Mutating a nanobody against an MGMT family protein

The target is an MGMT family protein from Thermoprotei.

Target sequence: MARRSIGAEAIEEAVYILLMLIPLGRVTTYSSLARTLGISPRTVGRILSRNRNIVVIPCHRVVMRDGRIGGYTPGGVGIKKRLLELEGVRFRGDRVDPGCVIDIAEMLGVGRRSRAPNI

Starting nanobody, numbered sequentially along the chain: QVQLVESGGGLVQAGGSLRLSCAASGFTLRRSIAHWYRQAPGKEREWVAAIVVPAGTTHYADSVKGRFTISRDNAKNTVYLQMNSLKPEDTAVYYCNVKTLLSSGTIANYWGQGTQVTVSS

Here is the predicted structure of the unmutated complex.
Amino acid sequence: MARRSIGAEAIEEAVYILLMLIPLGRVTTYSSLARTLGISPRTVGRILSRNRNIVVIPCHRVVMRDGRIGGYTPGGVGIKKRLLELEGVRFRGDRVDPGCVIDIAEMLGVGRRSRAPNI
Amino acid sequence: QVQLVESGGGLVQAGGSLRLSCAASGFTLRRSIAHWYRQAPGKEREWVAAIVVPAGTTHYADSVKGRFTISRDNAKNTVYLQMNSLKPEDTAVYYCNVKTLLSSGTIANYWGQGTQVTVSS
Repeated sequence: MARRSIGAEAIEEAVYILLMLIPLGRVTTYSSLARTLGISPRTVGRILSRNRNIVVIPCHRVVMRDGRIGGYTPGGVGIKKRLLELEGVRFRGDRVDPGCVIDIAEMLGVGRRSRAPNI
Repeated sequence: QVQLVESGGGLVQAGGSLRLSCAASGFTLRRSIAHWYRQAPGKEREWVAAIVVPAGTTHYADSVKGRFTISRDNAKNTVYLQMNSLKPEDTAVYYCNVKTLLSSGTIANYWGQGTQVTVSS
């Protein structure tokens, strides 16, 4: 087992928990996760690339801000796109339909101003 | 049986401090994002602070940064809001809100009943 600082291990676990909150048929972005956790999008990407529980932890549901899929370990972009399509995610060419993209920070109410719809 | 119970509210003079507690029962906060909201009479409910419980990462509304601190105690299954340098405009009912990932895989959204904070000048 790799020995990591408690802070790094906690951040990785939080990324995985947030991913599990993403509904089927929807995706979020690296920047949305990064903002929620106070880390860089590059750090999010690194954590996702090390995910060994791809069946349980849906790291394929994280895309770039402009809807491009980005990398996916294992199997690459082709597998990631296929998984998203099977889950009901719609595409416009090689980009995820903006209607399928959620800002997980807004969904969870982090940083929102006074009015939270239906919370 | 799921509950969120806020406590620690009261009447305090401007410049004073209060510590609010939100005790959870019937589920564990470990897989949660916890929030504090507040609502003054005649105003919209306002987000105050959040904590991503597993990571300990915190977020604050601009109006409370530097004065309020959100924290958690996993052993007591409780989230706290330490409120320092209180101002009359902090007067509101404060609500705890928790979005949590249940063992079933579903997301639950729980609200407490609120605790009144009144800051006199």

Every structure and every change in binding here is a prediction, not a measurement.

If the nanobody's CDR3 is mutated from serine 103 to lysine, would you call the result a stronger or weaker binder? Neither; predicted binding is comparable. Neither version can be placed reliably on the target, so contacts offer no explanation. The starting design remains the incumbent, the best so far and the basis for the next trial.

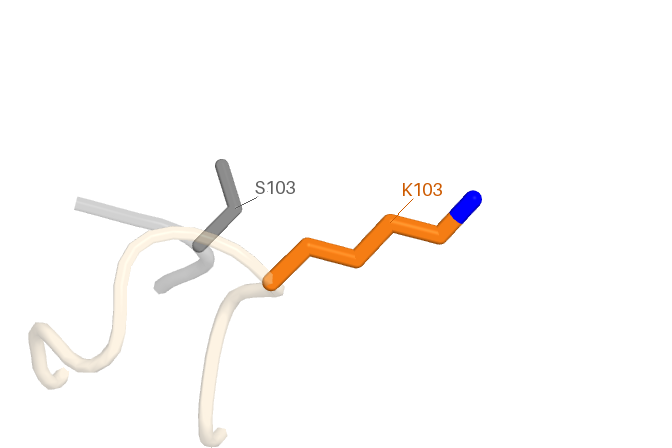
Serine 103 to lysine, with the old side chain gray and the new one orange; target residues, blue in close-ups, are too distant to appear here. Dashes in these pictures mark polar contacts in a single prediction; the text goes by what most predictions agree on, which may be fewer bonds.

Lysine 99 to proline with isoleucine 107 to alanine: good idea or bad for binding? Bad; predicted binding drops. These mutations remove a charge and a large hydrophobic side chain from CDR3 while constraining its backbone, but with the binding geometry still uncertain, the cause is unclear.

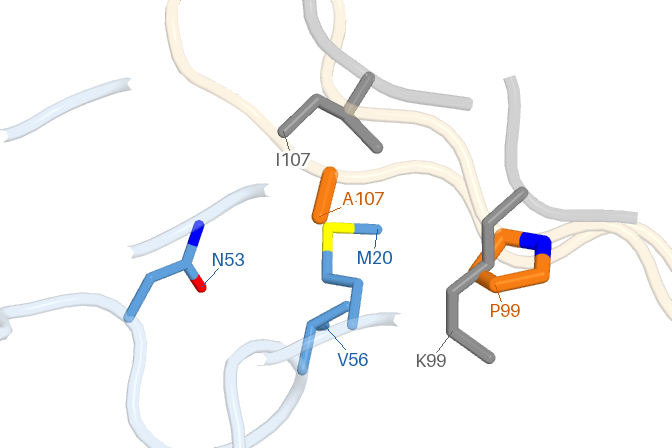
Lysine 99 to proline and isoleucine 107 to alanine near target Met20, Asn53 and Val56, with the old binder overlaid on the new pose.

Would you expect valine 52 to isoleucine to help the nanobody engage the target? Yes, it is predicted to help. The complex now has a credible arrangement, with this CDR2 residue resting against target Leu37. The extra carbon plausibly improves the fit to that hydrophobic helix residue. Ile52 is carried forward.

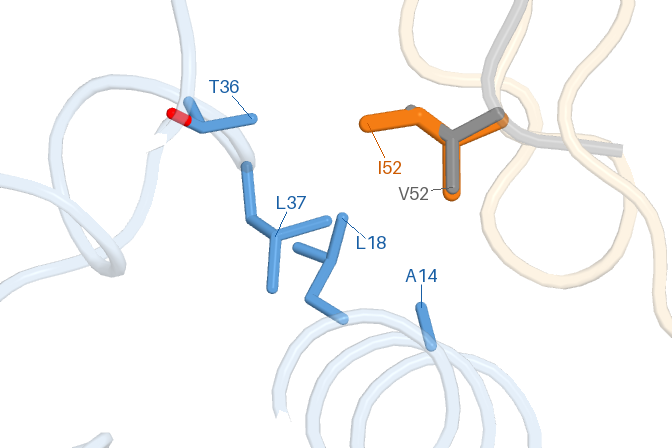
Valine 52 to isoleucine beside target Ala14, Leu18, Thr36 and Leu37.

True or false: arginine 31 to asparagine with serine 32 to alanine would outperform the incumbent? False; modelled binding is far weaker. In the incumbent's CDR1, Arg31 forms a salt bridge with target Glu13, and Ser32 grazes target Ile17. The variant no longer docks convincingly, and neither mutation can be blamed alone.

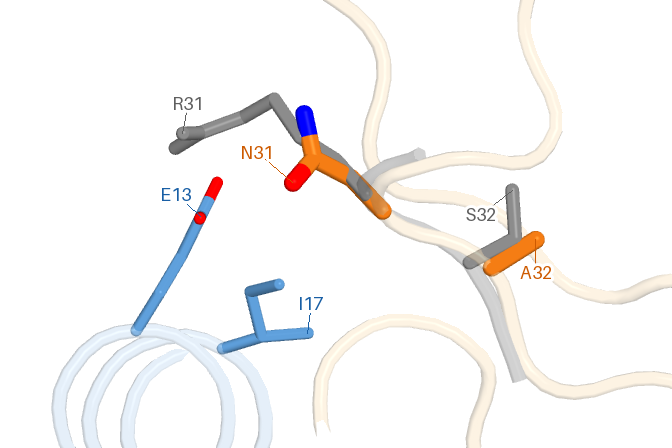
Arginine 31 to asparagine and serine 32 to alanine, with target Glu13 and Ile17.

Does binding rise after alanine 55 to valine in CDR2? No, it stays about flat in the prediction. Valine settles against target Ala10, Ile11 and Ala14, which alanine only brushed. Nanobody Pro54 and Leu101 also gain contacts, but nanobody Thr57 stops packing against target Leu37, perhaps offsetting the gains.

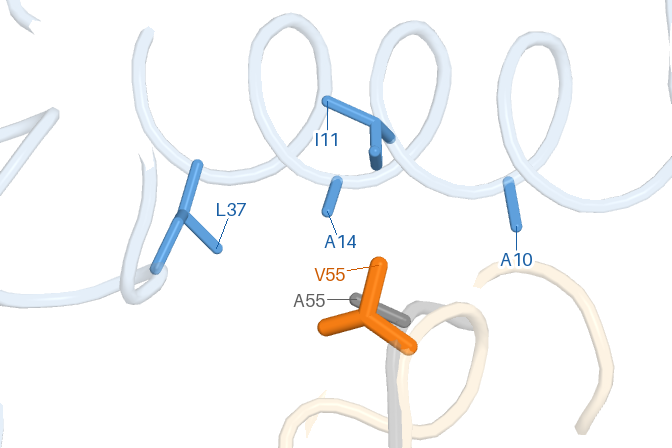
Alanine 55 to valine among target Ala10, Ile11, Ala14 and Leu37.

Which binds more strongly, the incumbent or a variant with arginine 31 to lysine? Neither; they are predicted to be equivalent. Lysine keeps the positive charge but trades the salt bridge to target Glu13 for contact with target Ile17, suggesting that the bridge is replaceable.

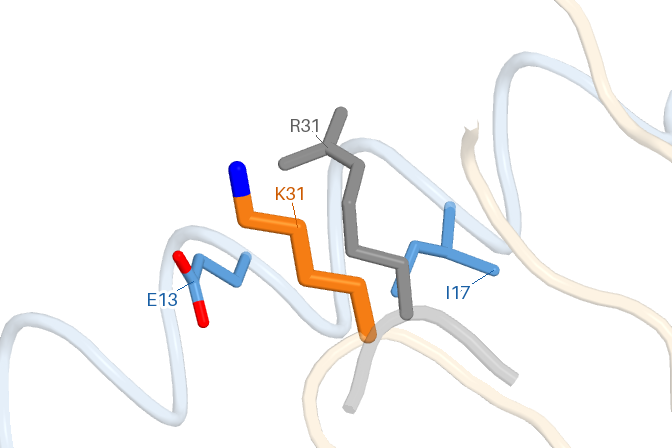
Arginine 31 to lysine, with target Glu13 and Ile17.

If threonine 100 to alanine and isoleucine 107 to threonine are made together in CDR3, is the binder stronger or weaker? Neither; computed binding is much as before. Position 100 makes no lasting target contact either way. The smaller, more polar Thr107 keeps target Leu21 but loses Met20. Nanobody Ile33 leaves target Ile17, while nanobody His35 gains a possibly compensating hydrogen bond to the backbone of target Leu108.

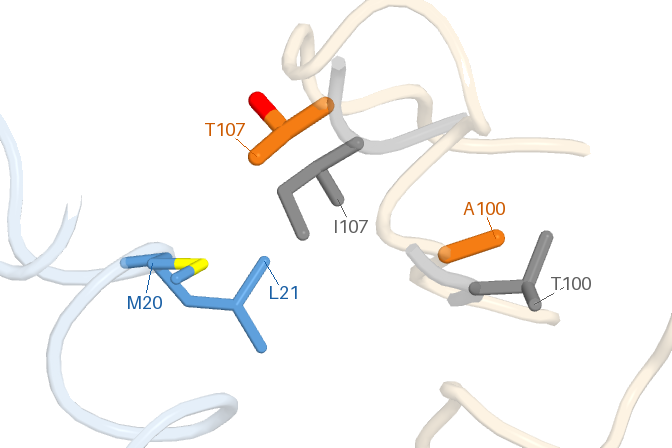
Isoleucine 107 to threonine and threonine 100 to alanine, with target Met20 and Leu21.

Is glycine 105 to arginine a good or bad idea? Neither, really; predicted binding holds steady. This CDR3 glycine skims target Met20, and arginine merely skims target Val56, so the long charged side chain appears to find no useful partner.

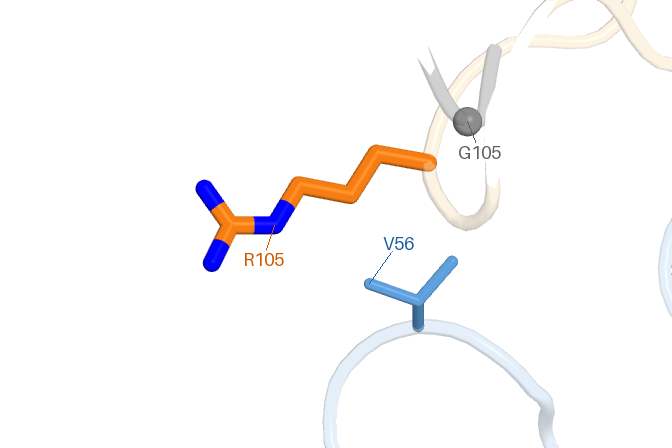
Glycine 105 to arginine near target Val56, with the old binder overlaid on the new pose.

Would you expect threonine 100 to proline to help engagement? Yes, the prediction says it should. Neither residue stays in touch with the target, so contacts do not explain the gain. Proline restricts the backbone and may hold CDR3 in a useful shape, something the earlier alanine would be less able to do. Pro100 joins Ile52 in the incumbent.

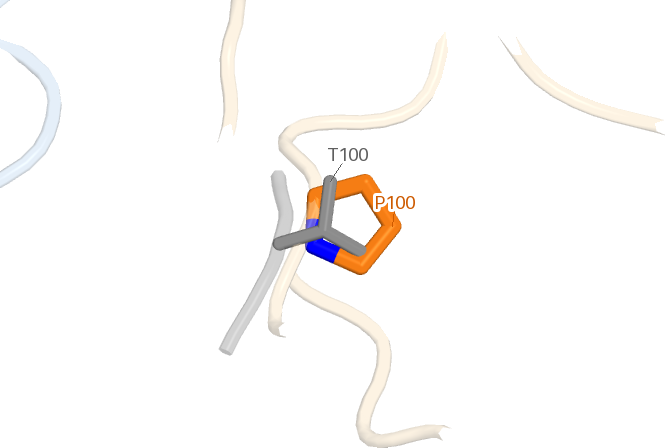
Threonine 100 to proline, with no target residue near enough to draw.

True or false: serine 32 to leucine with isoleucine 52 to threonine would beat the incumbent? False; it is predicted to bind far more weakly, and its placement becomes uncertain. In the incumbent, Ile52 lies against target Ala14 and Leu37, and Ser32 just reaches target Ile17. Polar threonine may suit that hydrophobic patch poorly, or leucine may crowd CDR1; this trial cannot separate the two.

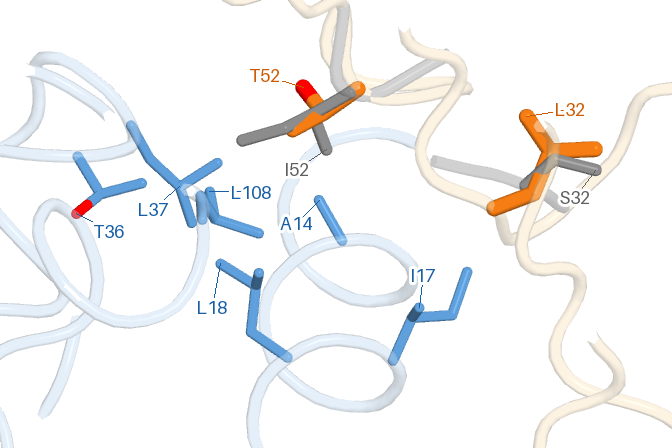
Isoleucine 52 to threonine and serine 32 to leucine, overlaid on the earlier pose near target Ala14, Ile17 and Leu37.

Does binding rise after serine 103 to lysine together with alanine 108 to proline? Yes, predicted binding rises sharply. Lys103 lies against target Met20, where serine had no lasting contact, while nanobody position 108 still has none. The nanobody shifts: its Arg31 replaces its Ile33 against target Ile17, its His35 meets target Gly109 and Val110, and its Arg30 and Arg31 give up salt bridges to target Glu13.

Lys103 alone made little difference in the starting design, so it may need a CDR3 shaped by proline, or Pro108 may supply much of the benefit. Both mutations are carried forward.

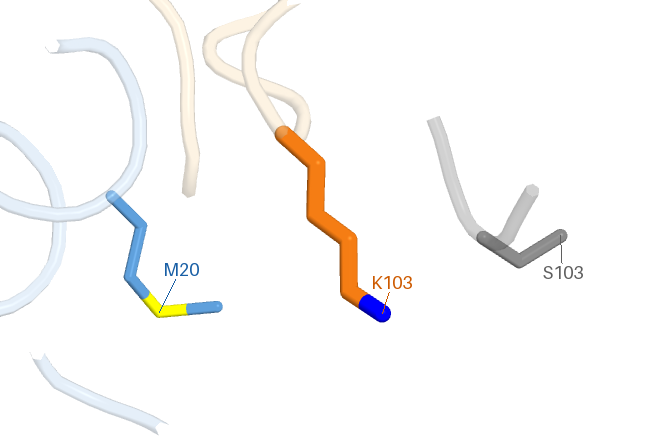
Serine 103 to lysine beside target Met20, with the old binder overlaid on the new pose.

With glycine 56 to alanine in CDR2, would you call the binder stronger or weaker? Weaker, by prediction. Neither residue holds a target contact, and the loss comes despite new packing of nanobody Pro54 against target Glu13 and nanobody Ala55 against target Ile11. The loop may need a backbone bend that glycine adopts more easily.

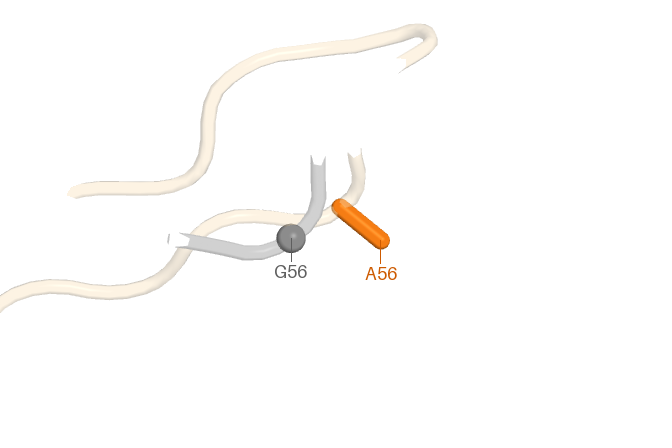
Glycine 56 to alanine, with no target residue within drawing range.

Serine 104 to glycine in CDR3: good idea or bad? Neither; modelled binding hardly moves. Ser104 makes a hydrogen bond from its backbone to that of target Met20 and nestles against target Leu21 and Pro23. Glycine only brushes Met20, and the contacts do not explain why this costs so little. Serine stays.

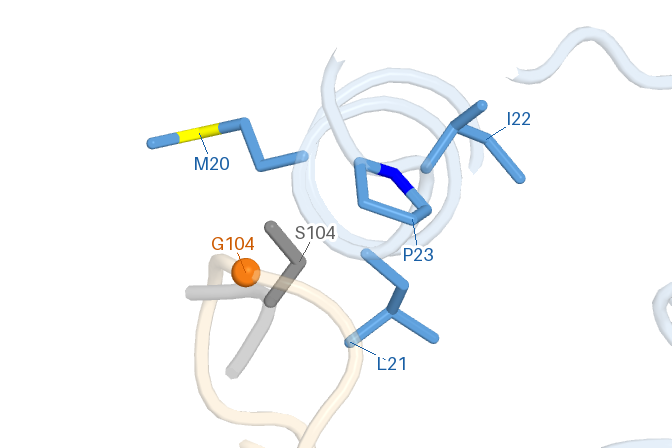
Serine 104 to glycine, with target Met20, Leu21, Ile22 and Pro23.

Would you expect arginine 31 to glutamate with asparagine 109 to glycine to help? No, the pair is predicted to hinder binding. Glu31 still lies against target Ile17, but nanobody position 109 loses a faint contact with target Ile119. Nanobody Leu102 gains target Ile17, while nanobody Lys103 leaves target Met20. A negative charge near target Glu13 or a looser CDR3 could be responsible.

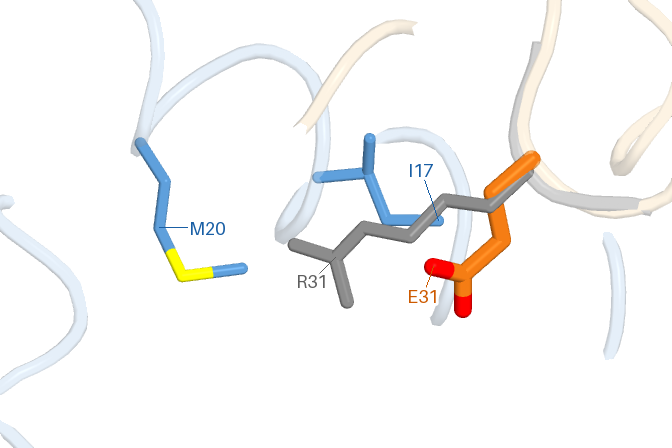
Arginine 31 to glutamate, with target Ile17 and Met20.

True or false: asparagine 109 to aspartate would outperform the incumbent? False; they roughly tie in predicted binding. This CDR3 position again loses its light touch on target Ile119, and nanobody Arg30 regains a salt bridge with target Glu13. Both changes may be minor, or they may cancel.

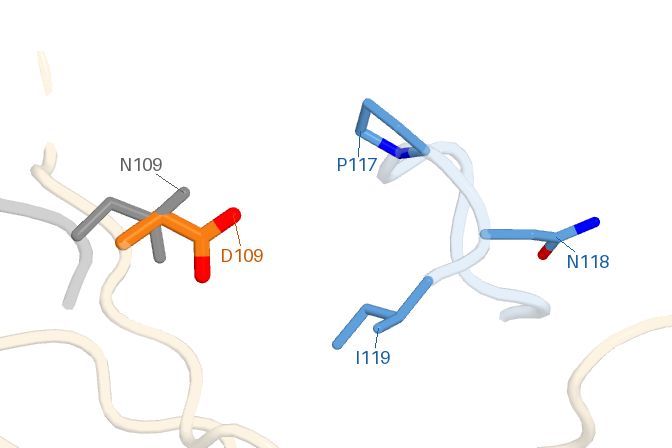
Asparagine 109 to aspartate near target Pro117, Asn118 and Ile119.

Rank leucine 101 to valine against the incumbent: which binds more strongly? The incumbent is predicted to. Its Leu101, in CDR3, rests on target Ile17 and Leu21. Valine touches both and adds Met20, but the nanobody shifts. Its salt bridges to target Glu13 return, as does its Ile33 contact with Ile17, while its His35 loses target Gly109 and Val110 and its Ile52 loses target Thr36. The shorter side chain may draw the nanobody into a less favorable position.

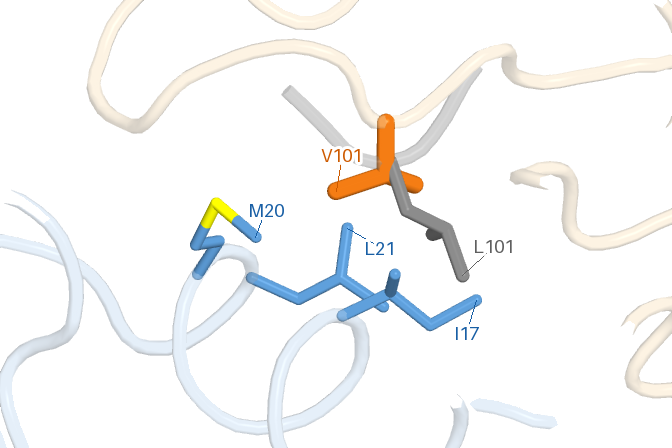
Leucine 101 to valine near target Ile17, Met20 and Leu21, with the old binder overlaid on the new pose.

The best design overall combines valine 52 to isoleucine, threonine 100 to proline, serine 103 to lysine and alanine 108 to proline. It has a confidently modelled interface and is predicted to bind far better than the start.

Final nanobody: QVQLVESGGGLVQAGGSLRLSCAASGFTLRRSIAHWYRQAPGKEREWVAAIIVPAGTTHYADSVKGRFTISRDNAKNTVYLQMNSLKPEDTAVYYCNVKPLLKSGTIPNYWGQGTQVTVSS

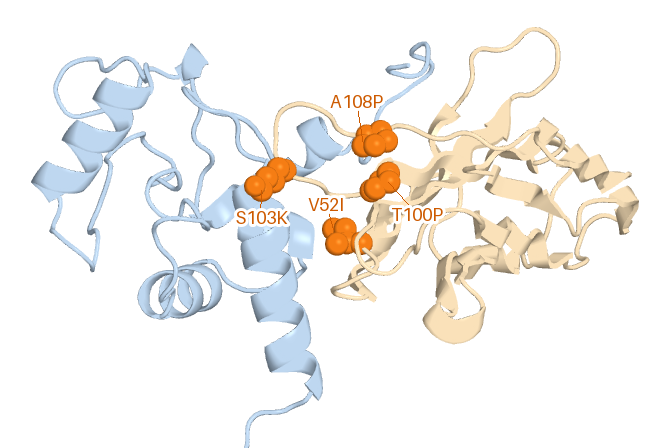
The final complex, with the target pale blue, the nanobody pale orange and side chains that differ from the start as orange spheres.

What does this target want from a binder? The predictions favor hydrophobic coverage of its helices: Ile52 against target Thr36 and Leu37, Pro54 against target Ala14 and Ile17, and leucine rather than valine at 101 against target Ile17 and Leu21. The long side chains of nanobody Arg31 and Lys103 cover target Ile17 and Met20, respectively. Nanobody Ile33 and Lys99 meet target Leu108, and framework Trp47 covers target Val110 and Gly111. Nanobody His35, Thr57, His59 and Ser104 form hydrogen bonds to the target backbone at Leu108, Leu37, Thr36 and Met20, respectively, although the first three are untested and Ser104 appears replaceable.

The predictions also favor residues likely to shape the nanobody's loops: glycine at 56, proline at 100 and, together with Lys103, proline at 108. They disfavor the paired mutations that remove the positive charge at 31 or 99 or make position 52 polar, and they give no reason to pursue salt bridges to target Glu13 at the expense of packing.